# Tuning an antibody against TraM

The starting design was an antibody Fv lying along the helices of TraM, a transcriptional repressor from Agrobacterium fabrum.

Target sequence: MESEDATLTKKVELRPLVGLTRGLHPADLEKLTIDAIRAHRRLVEKADELFQALPESYKSGKEVGGPQHLCYIEASIEMHAQMSAVSTLISILGYIPNATVN

Starting design: VH: QVQLVESGGGVVRPGRSLRLSCAASGFTFSDYQMNWVRQAPGKGLEWVAYIGFDGSSKYYRDSVKGRFTISRDDSKNTLYLQMNSLRTEDTAVYYCARIPWSLSPSSPPGRYLDVWGLGTTVTVSS VL: DIVMTQSPLSLSVTPGEPASISCRSSQSHLPFGRILYVDWYLQKPGHSPQLLIYLDSNRASGVPDRFSGSGSGTEYTLKISRVEAEDVGVYYCMQNNAGKLTFGQGTKLEIK

Here is the predicted structure of the unmutated complex.
Amino acid sequence: MESEDATLTKKVELRPLVGLTRGLHPADLEKLTIDAIRAHRRLVEKADELFQALPESYKSGKEVGGPQHLCYIEASIEMHAQMSAVSTLISILGYIPNATVN
Amino acid sequence: QVQLVESGGGVVRPGRSLRLSCAASGFTFSDYQMNWVRQAPGKGLEWVAYIGFDGSSKYYRDSVKGRFTISRDDSKNTLYLQMNSLRTEDTAVYYCARIPWSLSPSSPPGRYLDVWGLGTTVTVSS
Amino acid sequence: DIVMTQSPLSLSVTPGEPASISCRSSQSHLPFGRILYVDWYLQKPGHSPQLLIYLDSNRASGVPDRFSGSGSGTEYTLKISRVEAEDVGVYYCMQNNAGKLTFGQGTKLEIK
Repeated sequence: MESEDATLTKKVELRPLVGLTRGLHPADLEKLTIDAIRAHRRLVEKADELFQALPESYKSGKEVGGPQHLCYIEASIEMHAQMSAVSTLISILGYIPNATVN
Repeated sequence: QVQLVESGGGVVRPGRSLRLSCAASGFTFSDYQMNWVRQAPGKGLEWVAYIGFDGSSKYYRDSVKGRFTISRDDSKNTLYLQMNSLRTEDTAVYYCARIPWSLSPSSPPGRYLDVWGLGTTVTVSS
Repeated sequence: DIVMTQSPLSLSVTPGEPASISCRSSQSHLPFGRILYVDWYLQKPGHSPQLLIYLDSNRASGVPDRFSGSGSGTEYTLKISRVEAEDVGVYYCMQNNAGKLTFGQGTKLEIK
């Protein structure tokens, strides 16, 4: 079963987006979902760039903190937040749109 | 259908240059991260280079850094590998391969090579 | 960089019998909560590599259910429940760490 924190996050994220997208034509909702997925992919790449730019002591876990590490953490937070939105939009849409074929 | 086709391989002497191309079709090329992977005769697979969605992120294996340049032209659906200062150790079949978009509910999306090209042969010999 | 070490490097199997291939990573955990995933590829004789298993245990499209992947920490395993003649080739594990990829050395599977 999912953890208590994961379950809570899942429930909270579904409610605001359900109301926001109420009444949309399925094609519009699909477009929003595909756009959200594409945004998530760019955020993953940004987080990866910032990880690879860290000194080796950080990439091996021997050092933490400081401005460069915080930039990576901030990009990672944005990436995870976008993934939560994507997951919610897919739940509202009812299927995973085929963004890889267009 | 999804397809990747490499070209530009050949036989050259050490110190010379070659440019490999990988023509993509059947998918939205600009939505995919791309890689070059090589295989020396009788040897295993060896990653060479990576390029991100808009071409701003580029990574190389240490042994080719400074000599090889990966690039992409999304208007032509083509991936490139410029190989300068070639060495005999660069002799291999060169494959292009794409990283698909995928969803993972608990982690960052997976980064695996779902479609590979046919390969193009590069031979560097005296 | 993360090193992927395969064993065995060569495997000879009677048709219909199971096969198992291991891949060990040089690191069990990545910093900052990053997860190590392992993918598996098959290169049949005279062909390009093809994806078999992604993200440790997911079968790629068209891959028979006799192929399965598992693992955690430093140990990852590809299993074939019943080897068939078409399974001949070289199997590679791979990992991707923030855009840098590393392959194992390969395991050649032959039919006895």

All structures were predicted, and every judgment of binding was drawn from them rather than measured. Numbering ran sequentially along each chain, without an antibody scheme.

At one end of the site, heavy-chain Asp31 paired with TraM Arg38 and Arg41, while heavy-chain Trp101 and Leu103 covered a largely nonpolar patch. In the middle, heavy-chain Arg111 and light-chain Arg34 formed salt bridges with TraM Asp48. At the other end, light-chain Phe32 nestled among TraM Phe51, Tyr58, His69 and Tyr72.

## Step 1

Heavy-chain Tyr59His/Pro108Trp/Arg111Lys was predicted to be neutral, so the starting design remained the current lead. His59 added a hydrogen bond to TraM Glu49, and Trp108 spread over a patch including TraM Val44, Tyr72 and Met79. Lys111 kept the salt bridge to TraM Asp48 but lost arginine's packing there. The larger footprint brought no net gain.

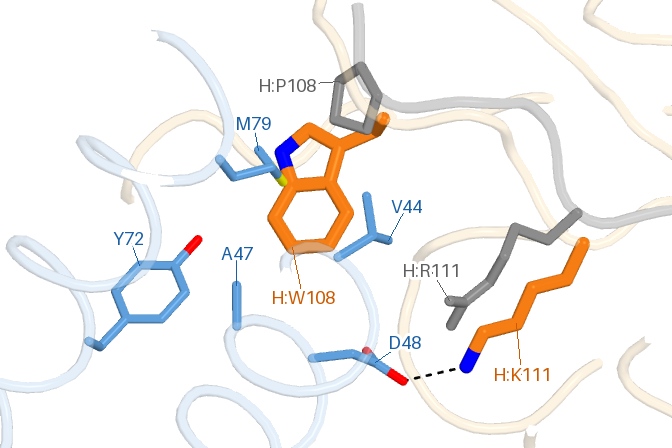
Heavy-chain Pro108Trp/Arg111Lys near TraM Val44, Asp48, Tyr72 and Met79, with old side chains gray, new ones orange and target residues blue. In every panel, a dashed line is a polar contact in that particular model; some don't hold up in repeat predictions, and the text doesn't count them.

## Step 2

Predicted affinity was about the same with heavy-chain Asp31Glu/Tyr32Gln/Phe53Asn, which was set aside. Glu31 still paired with TraM Arg38, though no longer with Arg41, and removing the two rings cost packing on TraM Thr100, Arg41 and Glu45. New hydrogen bonds from heavy-chain Gln33 and Tyr50 to TraM Glu45 may have compensated.

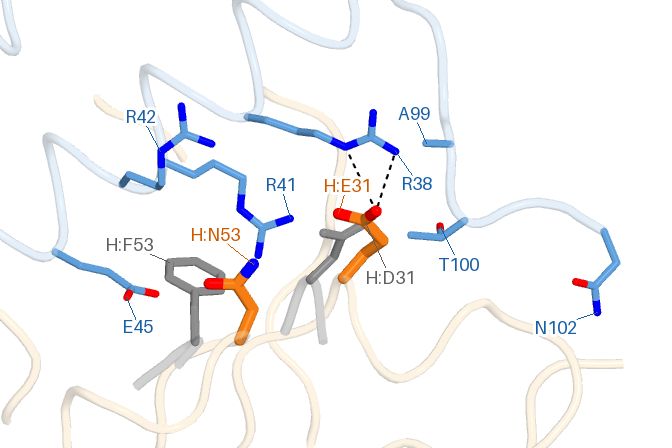
Heavy-chain Asp31Glu/Phe53Asn beside TraM Arg38, Arg41, Glu45 and Thr100.

## Step 3

Light-chain Ala98Gly was computed to be neutral and was not kept. Alanine had rested against TraM Asp48, Phe51 and Gln52, whereas glycine, lacking the methyl group, only grazed that surface. Contacts gained by the heavy chain perhaps balanced the loss.

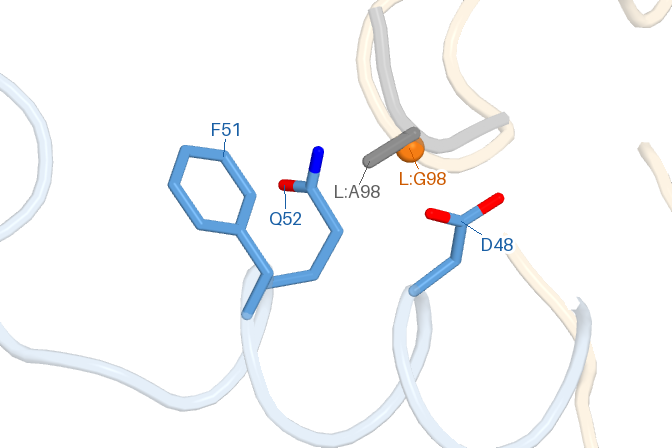
Light-chain Ala98Gly with TraM Asp48, Phe51 and Gln52.

## Step 4

Heavy-chain Ser30Trp/Ser57His/Pro108Leu was expected to hurt and was dropped. Trp30 reached TraM Arg38 and Leu108 met TraM Val44, but His57 lost serine's hydrogen bond to TraM Glu45. The light chain also lost hydrogen bonds to TraM Tyr72 and Gln52, suggesting that added bulk on one chain disturbed the seating of the other.

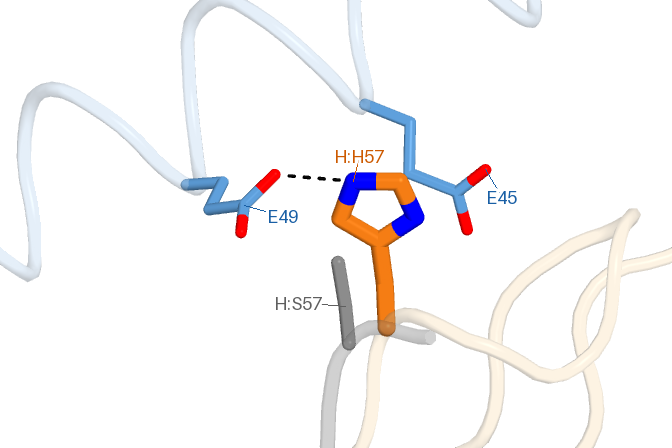
Heavy-chain Ser57His beside TraM Glu45 and Glu49.

## Step 5

With heavy-chain Asp31Gln/Tyr50Lys/Ser56His, predicted affinity was lower, and the current lead stood. Uncharged Gln31 gave up the salt bridges to TraM Arg38 and Arg41. Lys50 only brushed TraM Asp48, and His56 found no lasting partner. Lost charge pairing was a plausible cause, although it was not tested alone.

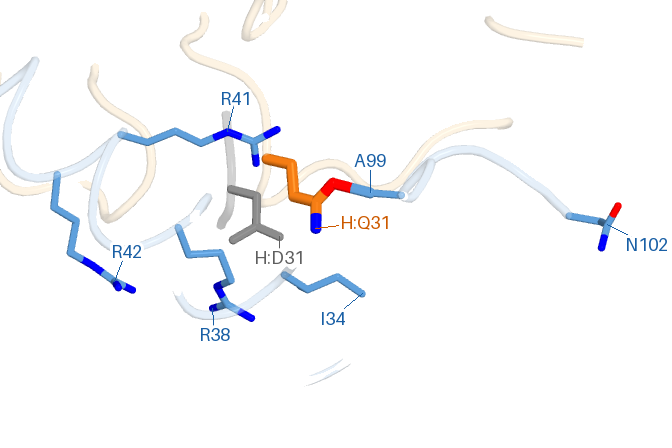
Heavy-chain Asp31Gln near TraM Arg38, Arg41 and Ala99.

## Step 6

Heavy-chain Ser30Gln was expected neither to help nor to hurt, and serine stayed. It had made no stable contact, and the longer glutamine only just reached TraM Arg42, probably too lightly to matter.

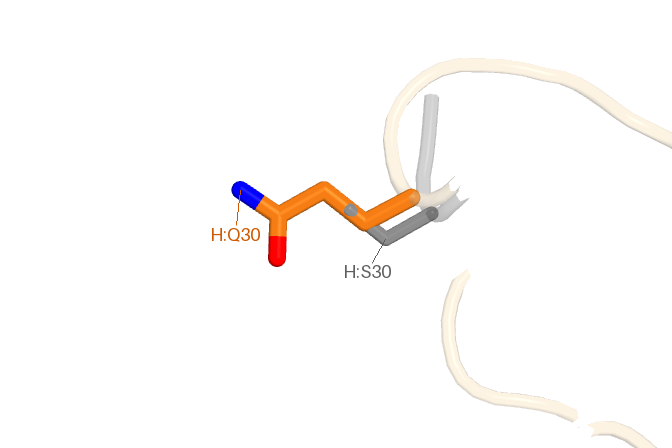
Heavy-chain Ser30Gln, with no target residue close enough to draw.

## Step 7

Heavy-chain Gln33Glu together with light-chain Phe32His was predicted to be strongly deleterious and was discarded. No reliable bound structure emerged, so only the old contacts offered clues. Glu33 may have put a negative charge beside TraM Glu45, while the smaller, more polar histidine may have fitted TraM's aromatic pocket poorly.

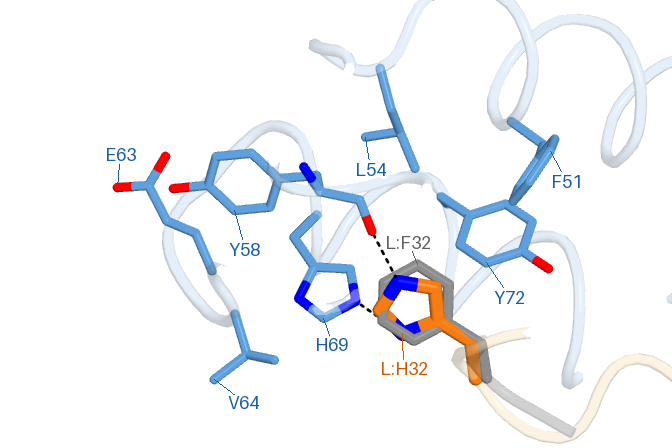
Light-chain Phe32His with TraM Phe51, Tyr58, His69 and Tyr72.

## Step 8

Combining heavy-chain Ser57His with light-chain Phe32Gln/Lys100Asn left predicted affinity about level, and the current lead was retained. The antibody shifted, with His57 hydrogen bonding to TraM Glu45 and Glu49 as serine had, and Asn100 losing touch with TraM Gln52. Gln32 sat in the aromatic pocket, hydrogen bonding to TraM His69 and the Tyr58 backbone. The pocket could apparently accept a polar residue whose hydrogen bonds were satisfied.

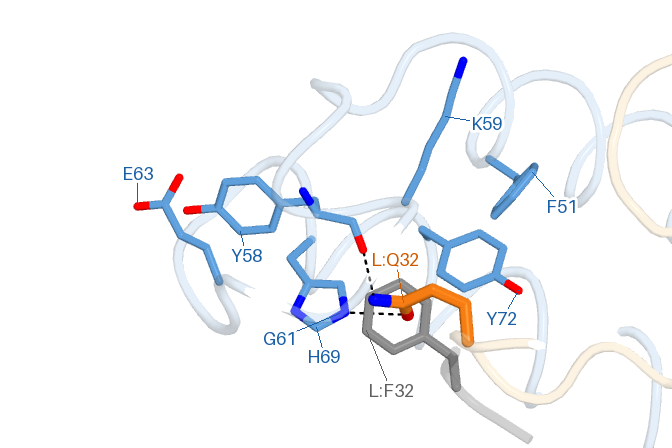
Light-chain Phe32Gln among TraM Phe51, Tyr58, Lys59, His69 and Tyr72.

## Step 9

Heavy-chain Ser106Asp was computed to be slightly favorable, and this design became the current lead. Neither residue touched the target consistently. Elsewhere in the same loop, CDR-H3, Trp101 gained a hydrogen bond to TraM His40 and packing on TraM Val86, so the effect may have come indirectly through loop shape.

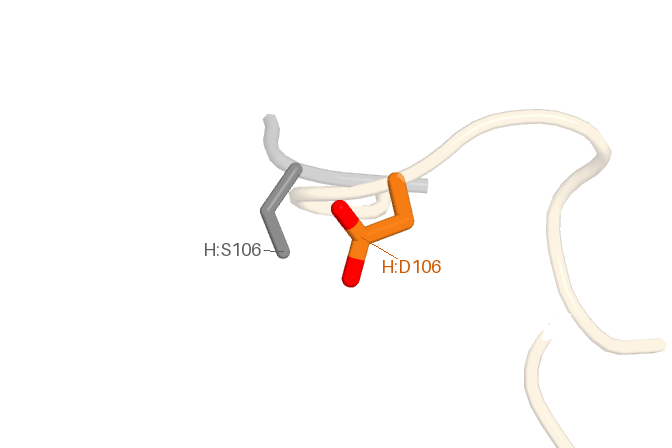
Heavy-chain Ser106Asp, with no target residue within drawing range.

## Step 10

Heavy-chain Asp54Ser/Pro100Asn/Pro108Ile was predicted to be beneficial and was carried forward with Asp106. The contacts did not explain this well. Asp54 had paired with TraM Arg42 and Pro108 had touched TraM Met79, yet none of the replacements made a persistent contact. Heavy-chain Trp101 traded TraM Ile37 for Val44. Because proline restricts the backbone, removing two may have let CDR-H3 settle differently.

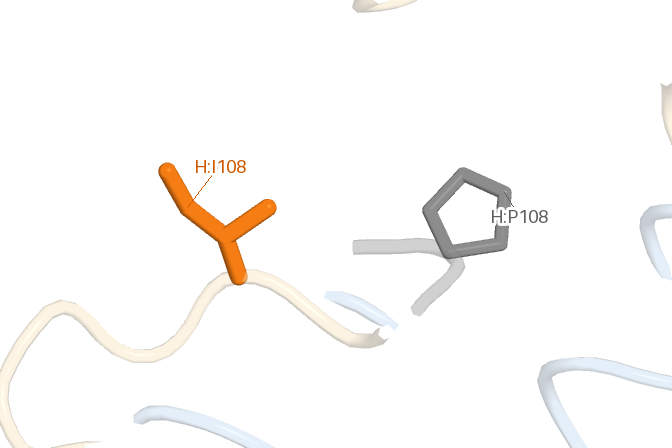
Heavy-chain Pro108Ile, with the old binder laid onto the new pose and no target residue near enough to draw.

## Step 11

Predicted affinity was slightly lower with heavy-chain Asp31Tyr, so aspartate stayed. Tyrosine replaced the salt bridge to TraM Arg38 with packing and hydrogen bonds involving TraM Arg38 and Asn102. As step 5 had hinted, a negative charge seemed to suit this basic patch better than uncharged contacts did.

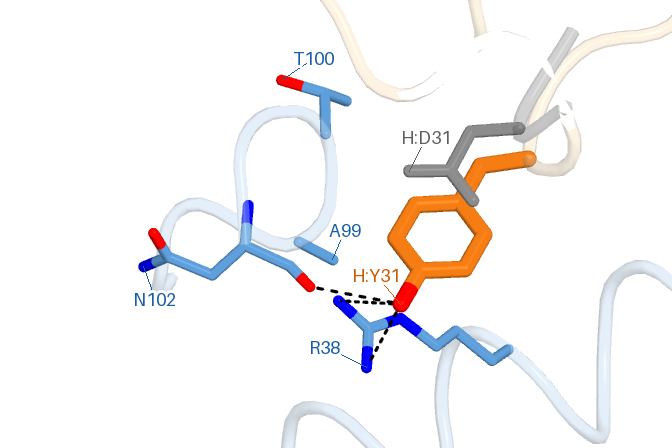
Heavy-chain Asp31Tyr beside TraM Arg38, Thr100 and Asn102.

## Step 12

Heavy-chain Trp101Phe/Leu103Ile was expected to help, and both mutations joined the current lead. Phe101 preserved the packing on TraM Arg41 and Val44 and added a backbone hydrogen bond to that arginine. Ile103 held TraM Ile37 and Ile96 but left Met83, while heavy-chain Pro105 gained contact with TraM Ser87. The smaller ring and altered branching may together have seated the loop more snugly.

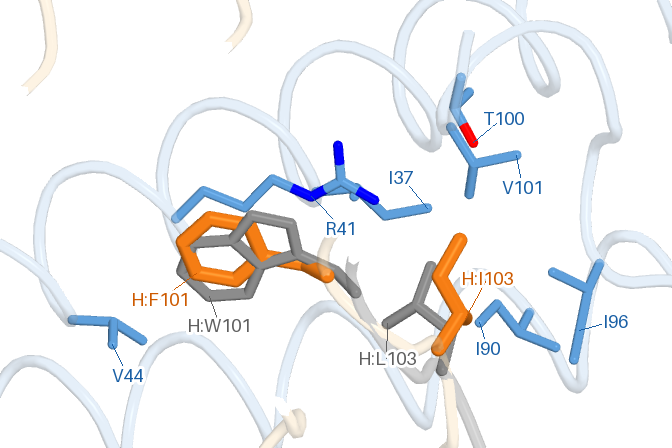
Heavy-chain Trp101Phe/Leu103Ile with TraM Ile37, Arg41, Val44 and Ile96.

## Step 13

Heavy-chain Tyr32Ala was predicted to be neutral and was not adopted. In the current lead, tyrosine merely skimmed TraM Val101 and Asn102, and alanine made no lasting contact. The ring therefore seemed to contribute little.

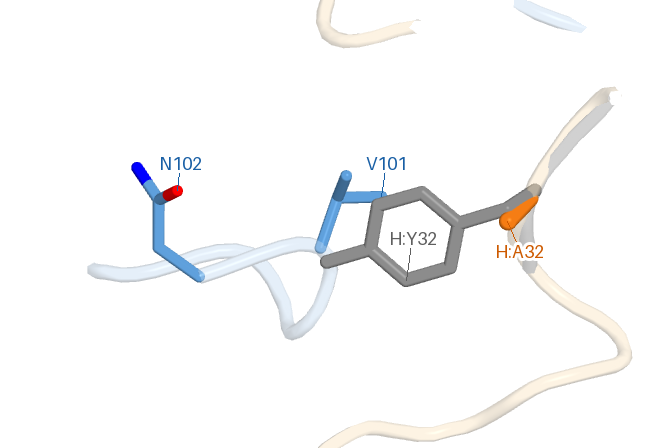
Heavy-chain Tyr32Ala near TraM Val101 and Asn102.

## Step 14

Light-chain Lys100Gln was computed to be highly unfavorable and was rejected. Lysine had lain against TraM Gln52, close to the like-charged TraM Lys59. Removing the charge might have eased repulsion, but the mutant could not be placed reliably, leaving the loss unexplained. Asparagine had been tolerated here in step 8, amid other mutations and a shifted pose, so any need for lysine probably depended on context.

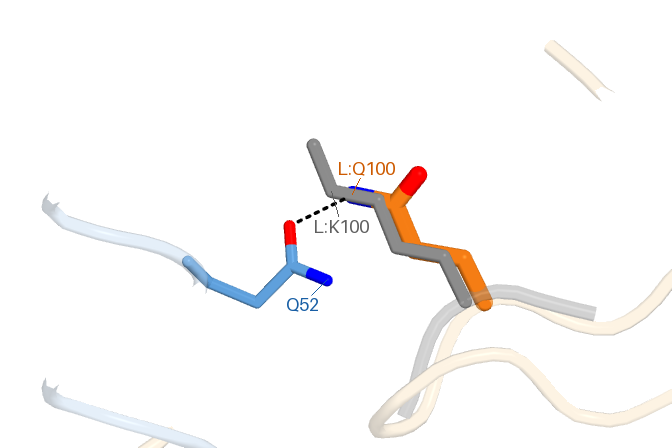
Light-chain Lys100Gln with TraM Gln52.

## Step 15

Predicted affinity was far lower with heavy-chain Phe53Asn/Tyr59His, and the current lead stood. Asn53 kept a backbone hydrogen bond to TraM Glu45 but lost the ring's packing on TraM Arg41, Arg42 and Glu45. His59 again bonded to TraM Glu49. Each mutation had appeared in a neutral combination before. This time, however, heavy-chain Gln33 and Tyr50 lost the hydrogen bonds to TraM Glu45 that they had gained in step 2, perhaps leaving the missing ring uncompensated.

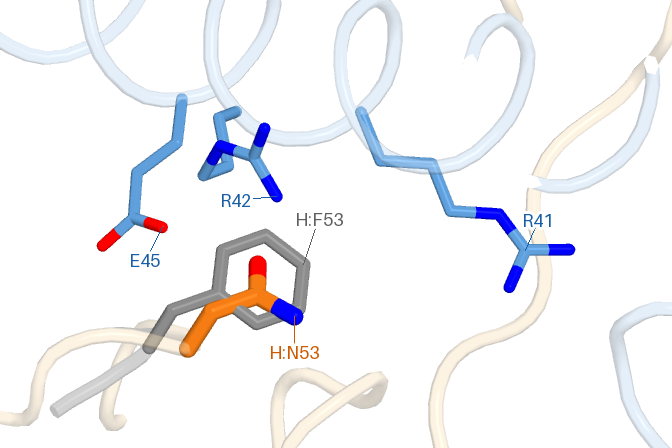
Heavy-chain Phe53Asn beside TraM Arg41, Arg42 and Glu45.

## What the predictions favored

The best design came from step 12 and carried heavy-chain Asp54Ser/Pro100Asn/Trp101Phe/Leu103Ile/Ser106Asp/Pro108Ile. Its predicted affinity was far higher than that of the start, and its interface was modelled with moderate confidence.

Final design: VH: QVQLVESGGGVVRPGRSLRLSCAASGFTFSDYQMNWVRQAPGKGLEWVAYIGFSGSSKYYRDSVKGRFTISRDDSKNTLYLQMNSLRTEDTAVYYCARINFSISPDSIPGRYLDVWGLGTTVTVSS VL: DIVMTQSPLSLSVTPGEPASISCRSSQSHLPFGRILYVDWYLQKPGHSPQLLIYLDSNRASGVPDRFSGSGSGTEYTLKISRVEAEDVGVYYCMQNNAGKLTFGQGTKLEIK

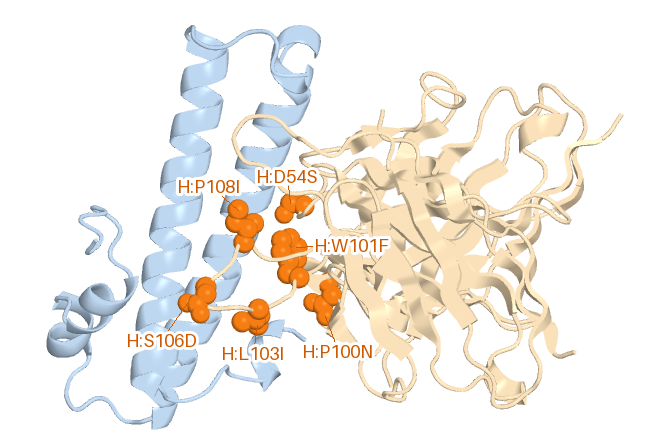
The whole final complex, with TraM pale blue, the antibody pale orange and side chains that differ from the start as orange spheres.

The predictions favored nonpolar contacts from heavy-chain CDR-H3: Phe101 on TraM Arg41 and Val44, Ile103 on TraM Ile37 and Ile96, and Ile108, which finally reached TraM His80. Charges were matched, with an acid at heavy-chain 31 facing TraM Arg38 and a base at heavy-chain 111 facing TraM Asp48. Heavy-chain Phe53 supplied a ring against TraM Arg41, Arg42 and Glu45, while heavy-chain Gln33 and Tyr50 donated hydrogen bonds to that glutamate. Light-chain Phe32 filled the aromatic pocket, and light-chain Lys100 was best left beside TraM Gln52.

The predictions argued against removing the acid at heavy-chain 31. Less certainly, since these mutations came in groups, they also discouraged an acid at heavy-chain 33, histidine at light-chain 32, loss of the heavy-chain Phe53 ring, and adding bulk at several positions at once.